Editing a minibinder against TsaE

The target is the tRNA threonylcarbamoyladenosine biosynthesis protein TsaE from Gammaproteobacteria: MLEKEIFGEEAMELFGEKLAASLKSGGVVYLDGNLGMGKTTLVRGMLRGLGYNGPVKSPTYTIVEPYELAGIEAFHFDLYRISDAEELEYMGIRDYFKEGALCLIEWAEMGEGVLPKPDLIVHLDLVRHGRSISIEPKTDYGVEAVNKITQRLAS

The starting design is a 90-residue helical minibinder: SEEEELERRFDEAYDELYAAQERAAKKILRDGPPEEQAELRRLFEANKVQAAFKAVREIARNSGSEDADELQRLLRRKPDLQKRIFDLKR

A model of the two together, with the target as the first chain:
Amino acid sequence: MLEKEIFGEEAMELFGEKLAASLKSGGVVYLDGNLGMGKTTLVRGMLRGLGYNGPVKSPTYTIVEPYELAGIEAFHFDLYRISDAEELEYMGIRDYFKEGALCLIEWAEMGEGVLPKPDLIVHLDLVRHGRSISIEPKTDYGVEAVNKITQRLAS
Amino acid sequence: SEEEELERRFDEAYDELYAAQERAAKKILRDGPPEEQAELRRLFEANKVQAAFKAVREIARNSGSEDADELQRLLRRKPDLQKRIFDLKR
């Protein structure tokens, strides 16, 4: 478990860049937090860290946005407007859960029973002057990723 | 464009479903069995709106409420439109 307080949008993006550097073999990341807690800002930072410099918006209509980057595919999901997890089966989203891909999933609880188990759960909450981030590893790979970003932050 | 028109129709379908679920939730909170009232209050207070709406749809279906038919019709429209948008952009 890693816990940290982040102050401002730029700092959130920089944290995302460091987190992505710890996940260069891919993985499944659930982004847990209410509206406005910085999930999409974190995703933007992570994609920037993988070499994407374009706009990043949550995929309101398409559920998933693919990013083909040098050496890795990334997929950004937003399940906010899903009513039942079975809708995801209908959409065929299982095709995006490829070995080696980085899957960044906002509102993952809406896909319970259909989504792969996470390597990391990132919890975003409000604190007095910013956001708290806690990163909960769920697999051995997730533990390795937490160790790597912890070392990067200590430097 | 075709994409913009589909997106507009999806927003309308989502909003209509949302409003119908709110109306059904209010009826349950006003007149429903205490156990159902308590479950919905807990979910709304925890800001788990989508879980609350799922519970509302299940309650309406199990009770045979007139709301059940409206909710079912509205629930079907949204993912069909969303899949059309998804397929159009692929």

The site combines target loops, which carry Tyr61, Thr62, Ile63, Tyr80, Arg81, Ser83 and Asp84, with the helical residues Glu87, Tyr90, Met91 and Tyr96. The binder's first helix lies against target Tyr61 and Arg81, its third reaches Ser83, Asp84 and Met110, and its fourth runs across the site from Glu87 to Thr62.

All structures and binding outcomes here are computer predictions, and none has been measured. Each step edits the best design so far, called the reference, and is judged against it.

1. According to the structural model, Q82Y greatly decreases binding to the target. Binder Gln82, in the fourth helix, hydrogen-bonds to the backbone of target Tyr61 and rests against Ile63. With tyrosine there, the model cannot place the binder reliably, so there are no new contacts to read. A plausible inference is that a bulky, rigid ring does not fit where a slender amide reaches the target's backbone.

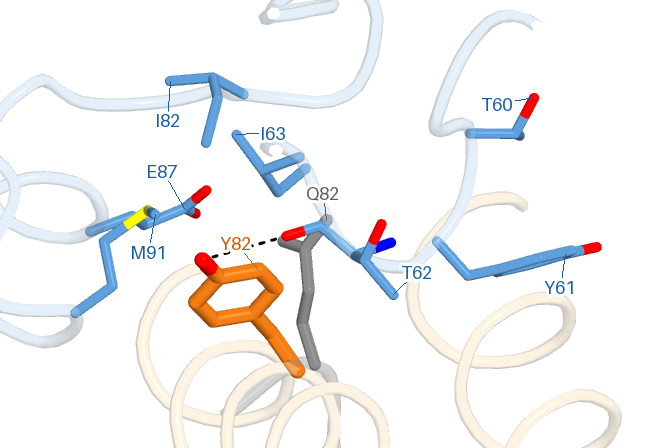
Q82Y beside target Tyr61, Ile63 and Met91, with the old side chain gray, the new one orange and target residues blue. The close-ups each come from a single predicted structure, whose polar contacts are dashed; the text counts only contacts that most of the models share.

2. The F86N mutant is predicted to be strongly affinity-reducing. Binder Phe86, one turn further along, lies against target Met91 and Tyr96. Asparagine gives up both for contact with Thr62, including a backbone hydrogen bond. Binder Gln82 also shifts its hydrogen bond from target Tyr61 to Thr62, and binder Lys83 leaves Met91. The new polar contacts apparently cannot repay the loss of a ring covering a hydrophobic patch.

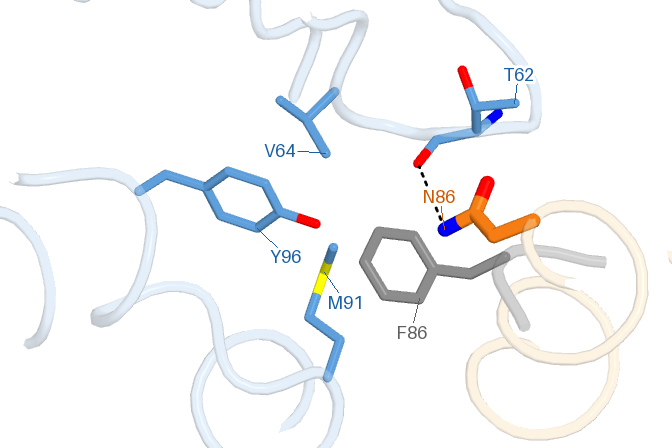
F86N with target Thr62, Val64, Met91 and Tyr96.

3. For Y14F with L75K, the prediction is improved binding relative to the reference. In the first helix, binder Tyr14 touches target Arg81, while phenylalanine touches both Arg81 and Tyr80. In the fourth, binder Leu75 only grazes target Ser83, Asp84 and Glu87, whereas lysine lies against Ser83 and forms salt bridges with both acids. Wider ring packing and complementary charge could each help, and this step cannot separate them. Both edits enter the reference.

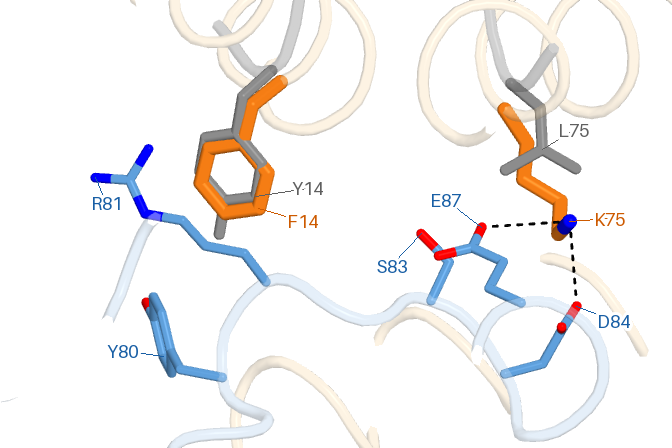
Y14F and L75K with target Tyr80, Arg81, Ser83, Asp84 and Glu87.

4. Binding after R57S and Q82E is predicted to be much weaker. In the reference, binder Arg57 reaches from the third helix to hydrogen-bond with the backbone of target Ser83, while binder Gln82 now only brushes its neighbors, including target Ile63 and Glu87. The edited binder has no dependable modelled position. Serine is probably too short to replace arginine, and glutamate would bring negative charge near target Glu87, but either edit could be responsible.

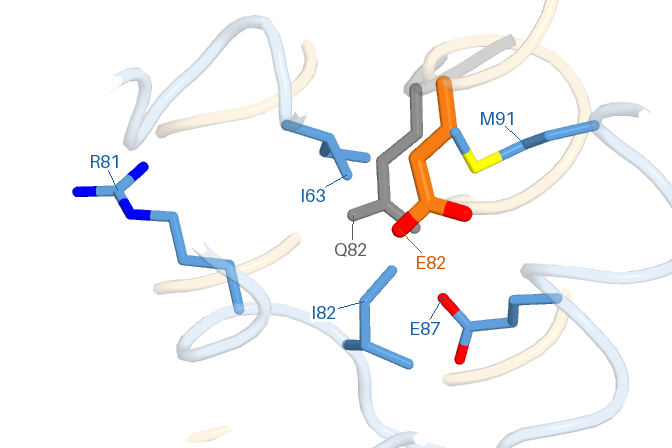
Q82E among target Ile63, Arg81, Ile82, Glu87 and Met91.

5. According to the structural model, N47G increases binding to the target. Binder Asn47 sits in a loop and presses against target Asn34, while glycine makes only glancing contact with Asn34 and Trp107. The contacts alone do not explain the gain. Glycine may relieve crowding, or let the loop adopt a shape that other residues find difficult. The edit is carried forward.

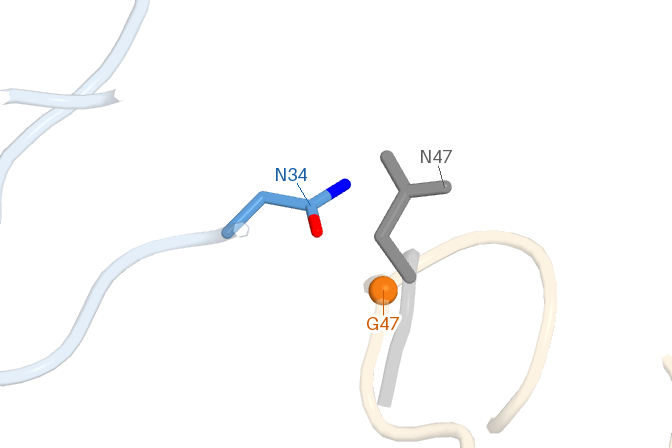
N47G next to target Asn34.

6. The E7V mutant is classed as affinity-neutral in the prediction. Binder Glu7, early in the first helix, leans on target Tyr61, and valine does the same. The contact therefore seems to need neither the carboxylate nor the full length of glutamate. The reference keeps Glu7.

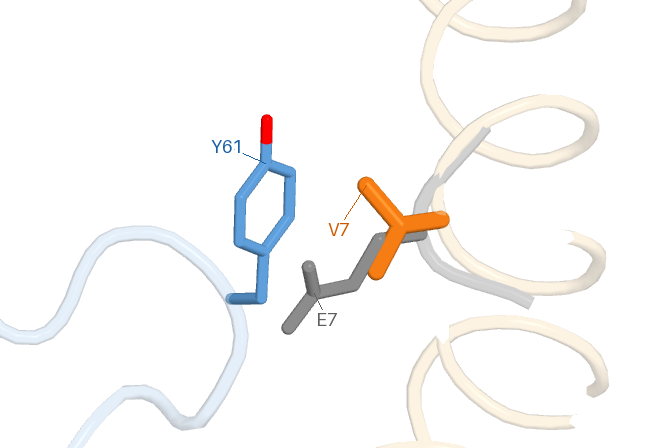
E7V against target Tyr61.

7. For F14D, predicted binding is greatly weakened relative to the reference. Binder Phe14 packs against target Tyr80 and Arg81, and aspartate replaces that packing with a salt bridge to Arg81. Binder Arg57 gains a salt bridge to target Asp84, but binder Lys75 and Lys78 both lose theirs to Glu87. An opposite charge looks like a natural partner for arginine, yet a broad ring appears to serve better here, perhaps also by keeping neighboring contacts aligned.

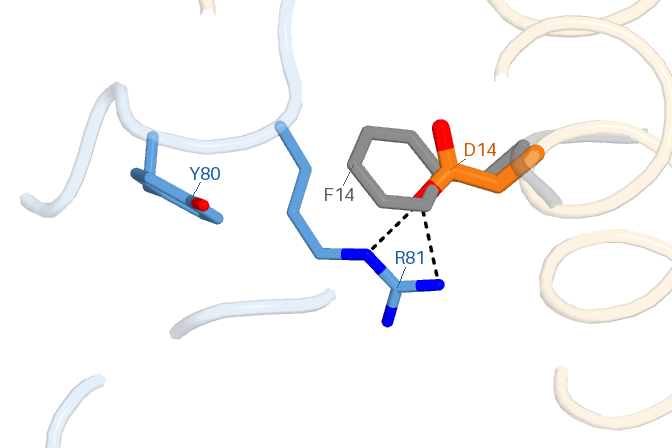
F14D with target Tyr80 and Arg81.

8. Binding after F14Y and D80A is expected to be weaker. Restoring tyrosine at binder position 14 keeps the contact with target Arg81 but drops Tyr80. In the fourth helix, binder Asp80 hydrogen-bonds to target Tyr90, which alanine can scarcely reach. Among other shifts, binder Lys75 loses its salt bridge to target Glu87, while the backbone of binder Ala46 gains a hydrogen bond to Asn34. Each edit removes a contact, so the cost cannot be assigned to just one.

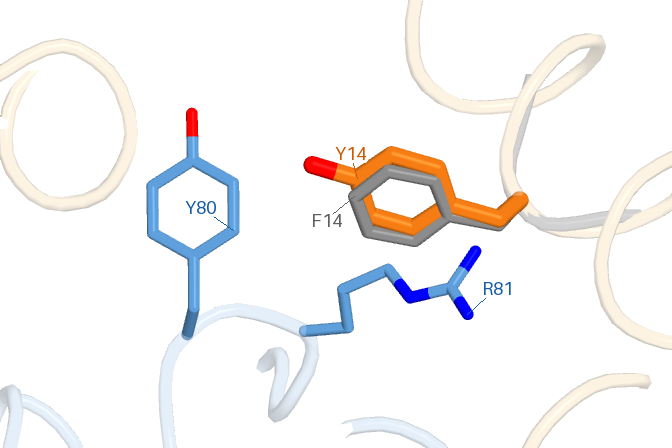
F14Y beside target Tyr80 and Arg81.

9. According to the structural model, F10H with Q82S decreases binding to the target. Binder Phe10, in the first helix, touches target Tyr61 and Arg81; histidine keeps both and adds a hydrogen bond to Arg81. Serine at binder position 82 retains glutamine's hydrogen bond to the Tyr61 backbone and its contact with Met91, but loses Ile63. Binder Phe86 also comes away from target Met91 and Tyr96, and binder Lys75 loses its bridge to Glu87. Looser packing may outweigh the extra hydrogen bond, though which edit causes it is unresolved.

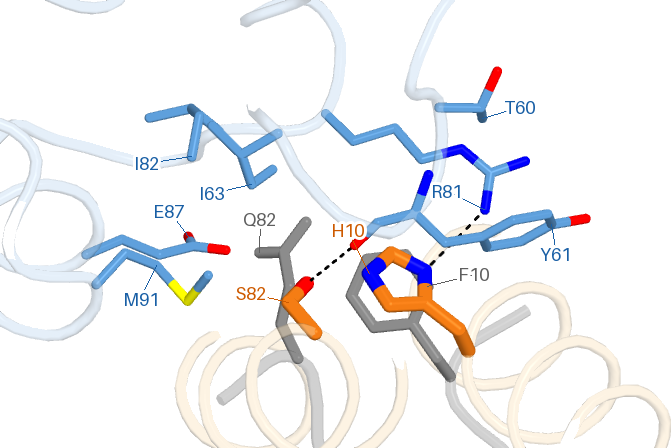
F10H and Q82S with target Tyr61, Ile63, Arg81 and Met91.

10. The double mutant F14Y and K89R is predicted to be affinity-reducing. At the end of the fourth helix, arginine touches target Thr62 just as binder Lys89 does. Tyrosine at binder position 14 again loses target Tyr80, and the hydrogen bond from binder Ala46 to target Asn34 reappears. The parallel with step 8 suggests that the ring's hydroxyl is unwelcome, although F14Y is not tested alone in either step.

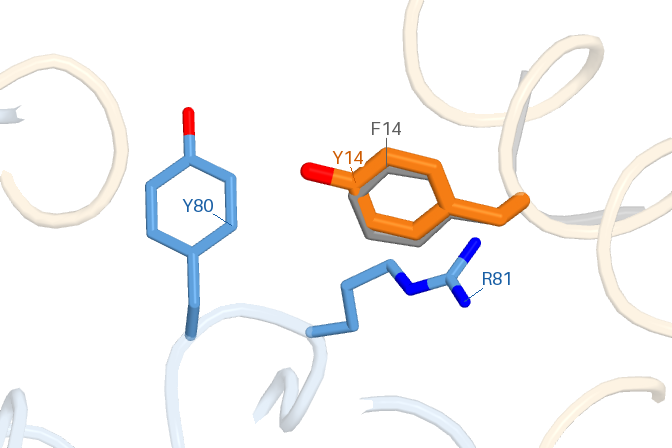
F14Y near target Tyr80 and Arg81.

11. For K78L, the computed result is weakened binding relative to the reference. Binder Lys78, in the fourth helix, hydrogen-bonds to the backbone of target Arg81 and to Ser83, and forms a salt bridge with Glu87. Leucine can do none of this and merely skims Ser83. Binder Pro79 also loses target Tyr90, and a new salt bridge from binder Arg57 to target Asp84 does not make up the difference. This polar cluster seems suited to a long side chain ending in a positive charge.

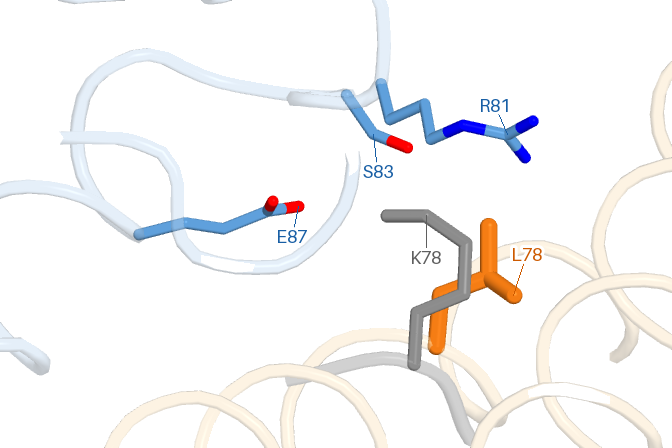
K78L with target Arg81, Ser83 and Glu87.

12. Binding after K78Y and I85V is modelled as much weaker. Tyrosine at binder position 78 keeps the hydrogen bond to the Arg81 backbone and lies against target Arg81 and Ser83, but gives up the Ser83 hydrogen bond and the Glu87 salt bridge. Valine, like binder Ile85 before it, touches target Tyr61. Nearby contacts rearrange, and binder Asp80 loses its hydrogen bond to target Tyr90. The result fits a need for charge at position 78, though the smaller side chain at 85 may contribute.

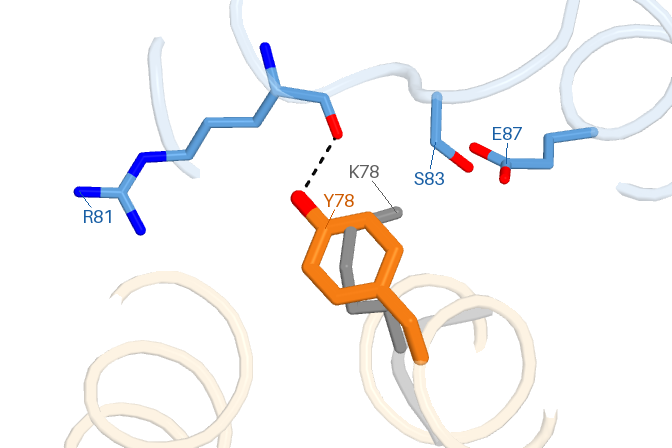
K78Y among target Arg81, Ser83 and Glu87.

13. According to the structural model, D11L decreases binding to the target. Binder Asp11, in the first helix, both touches and hydrogen-bonds to target Tyr61, and leucine keeps only the packing. Binder Phe86 gains target Val64, but binder Arg57, Gln82 and Lys83 lose packing with target Ser83, Ile63 and Met91, respectively. The hydrogen bond may help hold the binder in register, which a purely hydrophobic side chain would do less well.

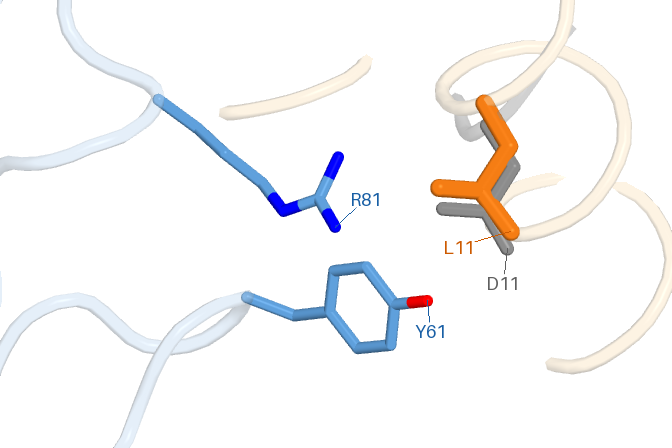
D11L with target Tyr61 and Arg81.

14. The E7K mutant is predicted to be affinity-enhancing. Lysine at binder position 7 rests on target Tyr61 as glutamate does, so the contacts offer no clear explanation. Since valine makes no difference here, simply removing the acid seems insufficient. The positive charge may interact favorably with the aromatic ring or with the target's many acidic residues. Lys7 joins the reference.

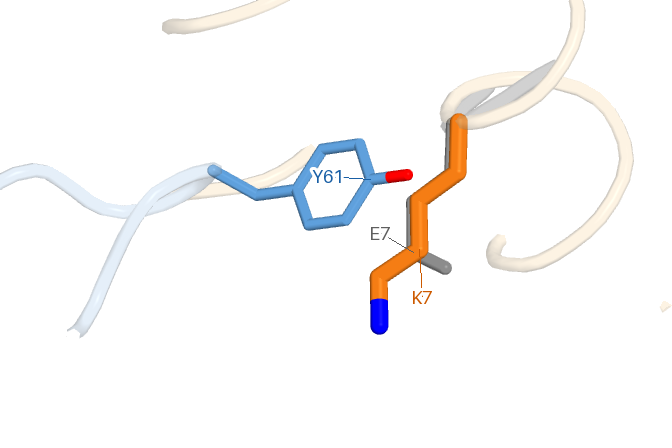
E7K beside target Tyr61.

15. For K89E, predicted binding is essentially unchanged relative to the reference. Binder Lys89 and its glutamate replacement both touch target Thr62. Tolerance of a charge reversal suggests that this contact relies on the side chain's carbon stem more than its tip. The reference keeps Lys89.

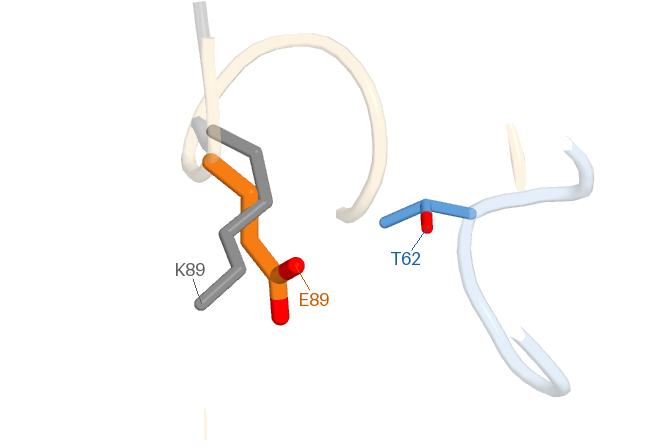
K89E next to target Thr62.

The best design is the reference from step 14, carrying E7K, Y14F, N47G and L75K. It has a confidently modelled interface and is predicted to bind far better than the starting design: SEEEELKRRFDEAFDELYAAQERAAKKILRDGPPEEQAELRRLFEAGKVQAAFKAVREIARNSGSEDADELQRLKRRKPDLQKRIFDLKR

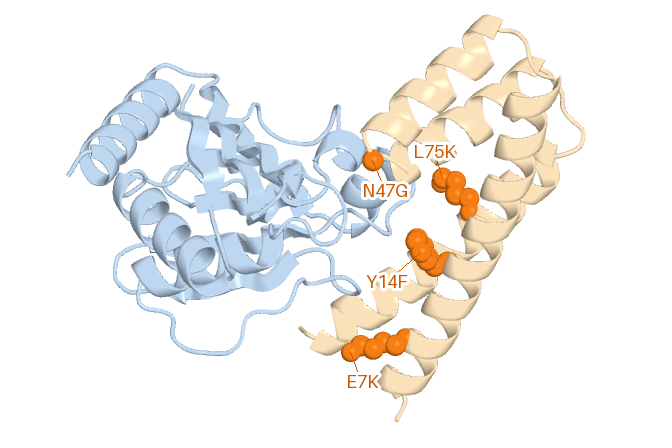
The final complex, with the target pale blue, the binder pale orange and side chains that differ from the start shown as orange spheres.

The predictions favor a binder that pairs aromatic packing with well-placed positive charge. Phenylalanine suits binder position 86, over target Met91 and Tyr96, and position 14, against Tyr80 and Arg81. Lys78 meets target Arg81, Ser83 and Glu87, and Lys75 adds salt bridges to Asp84 and Glu87, although its benefit is seen only together with Y14F. Around target Tyr61, the favored binder residues are aspartate at 11 and glutamine at 82 for hydrogen bonding, with lysine at 7. Glycine is preferred to asparagine at loop position 47. Binder Phe10, Arg57, Asp80 and Ile85 are sensible to keep, but are only ever changed in pairs of edits, while position 89 tolerates either charge.

The predictions argue against small polar replacements for the rings at 14 and 86, even when these add a salt bridge or hydrogen bond. They also disfavor a bulky ring at 82 and hydrophobic replacements for the charged residues at 11 and 78.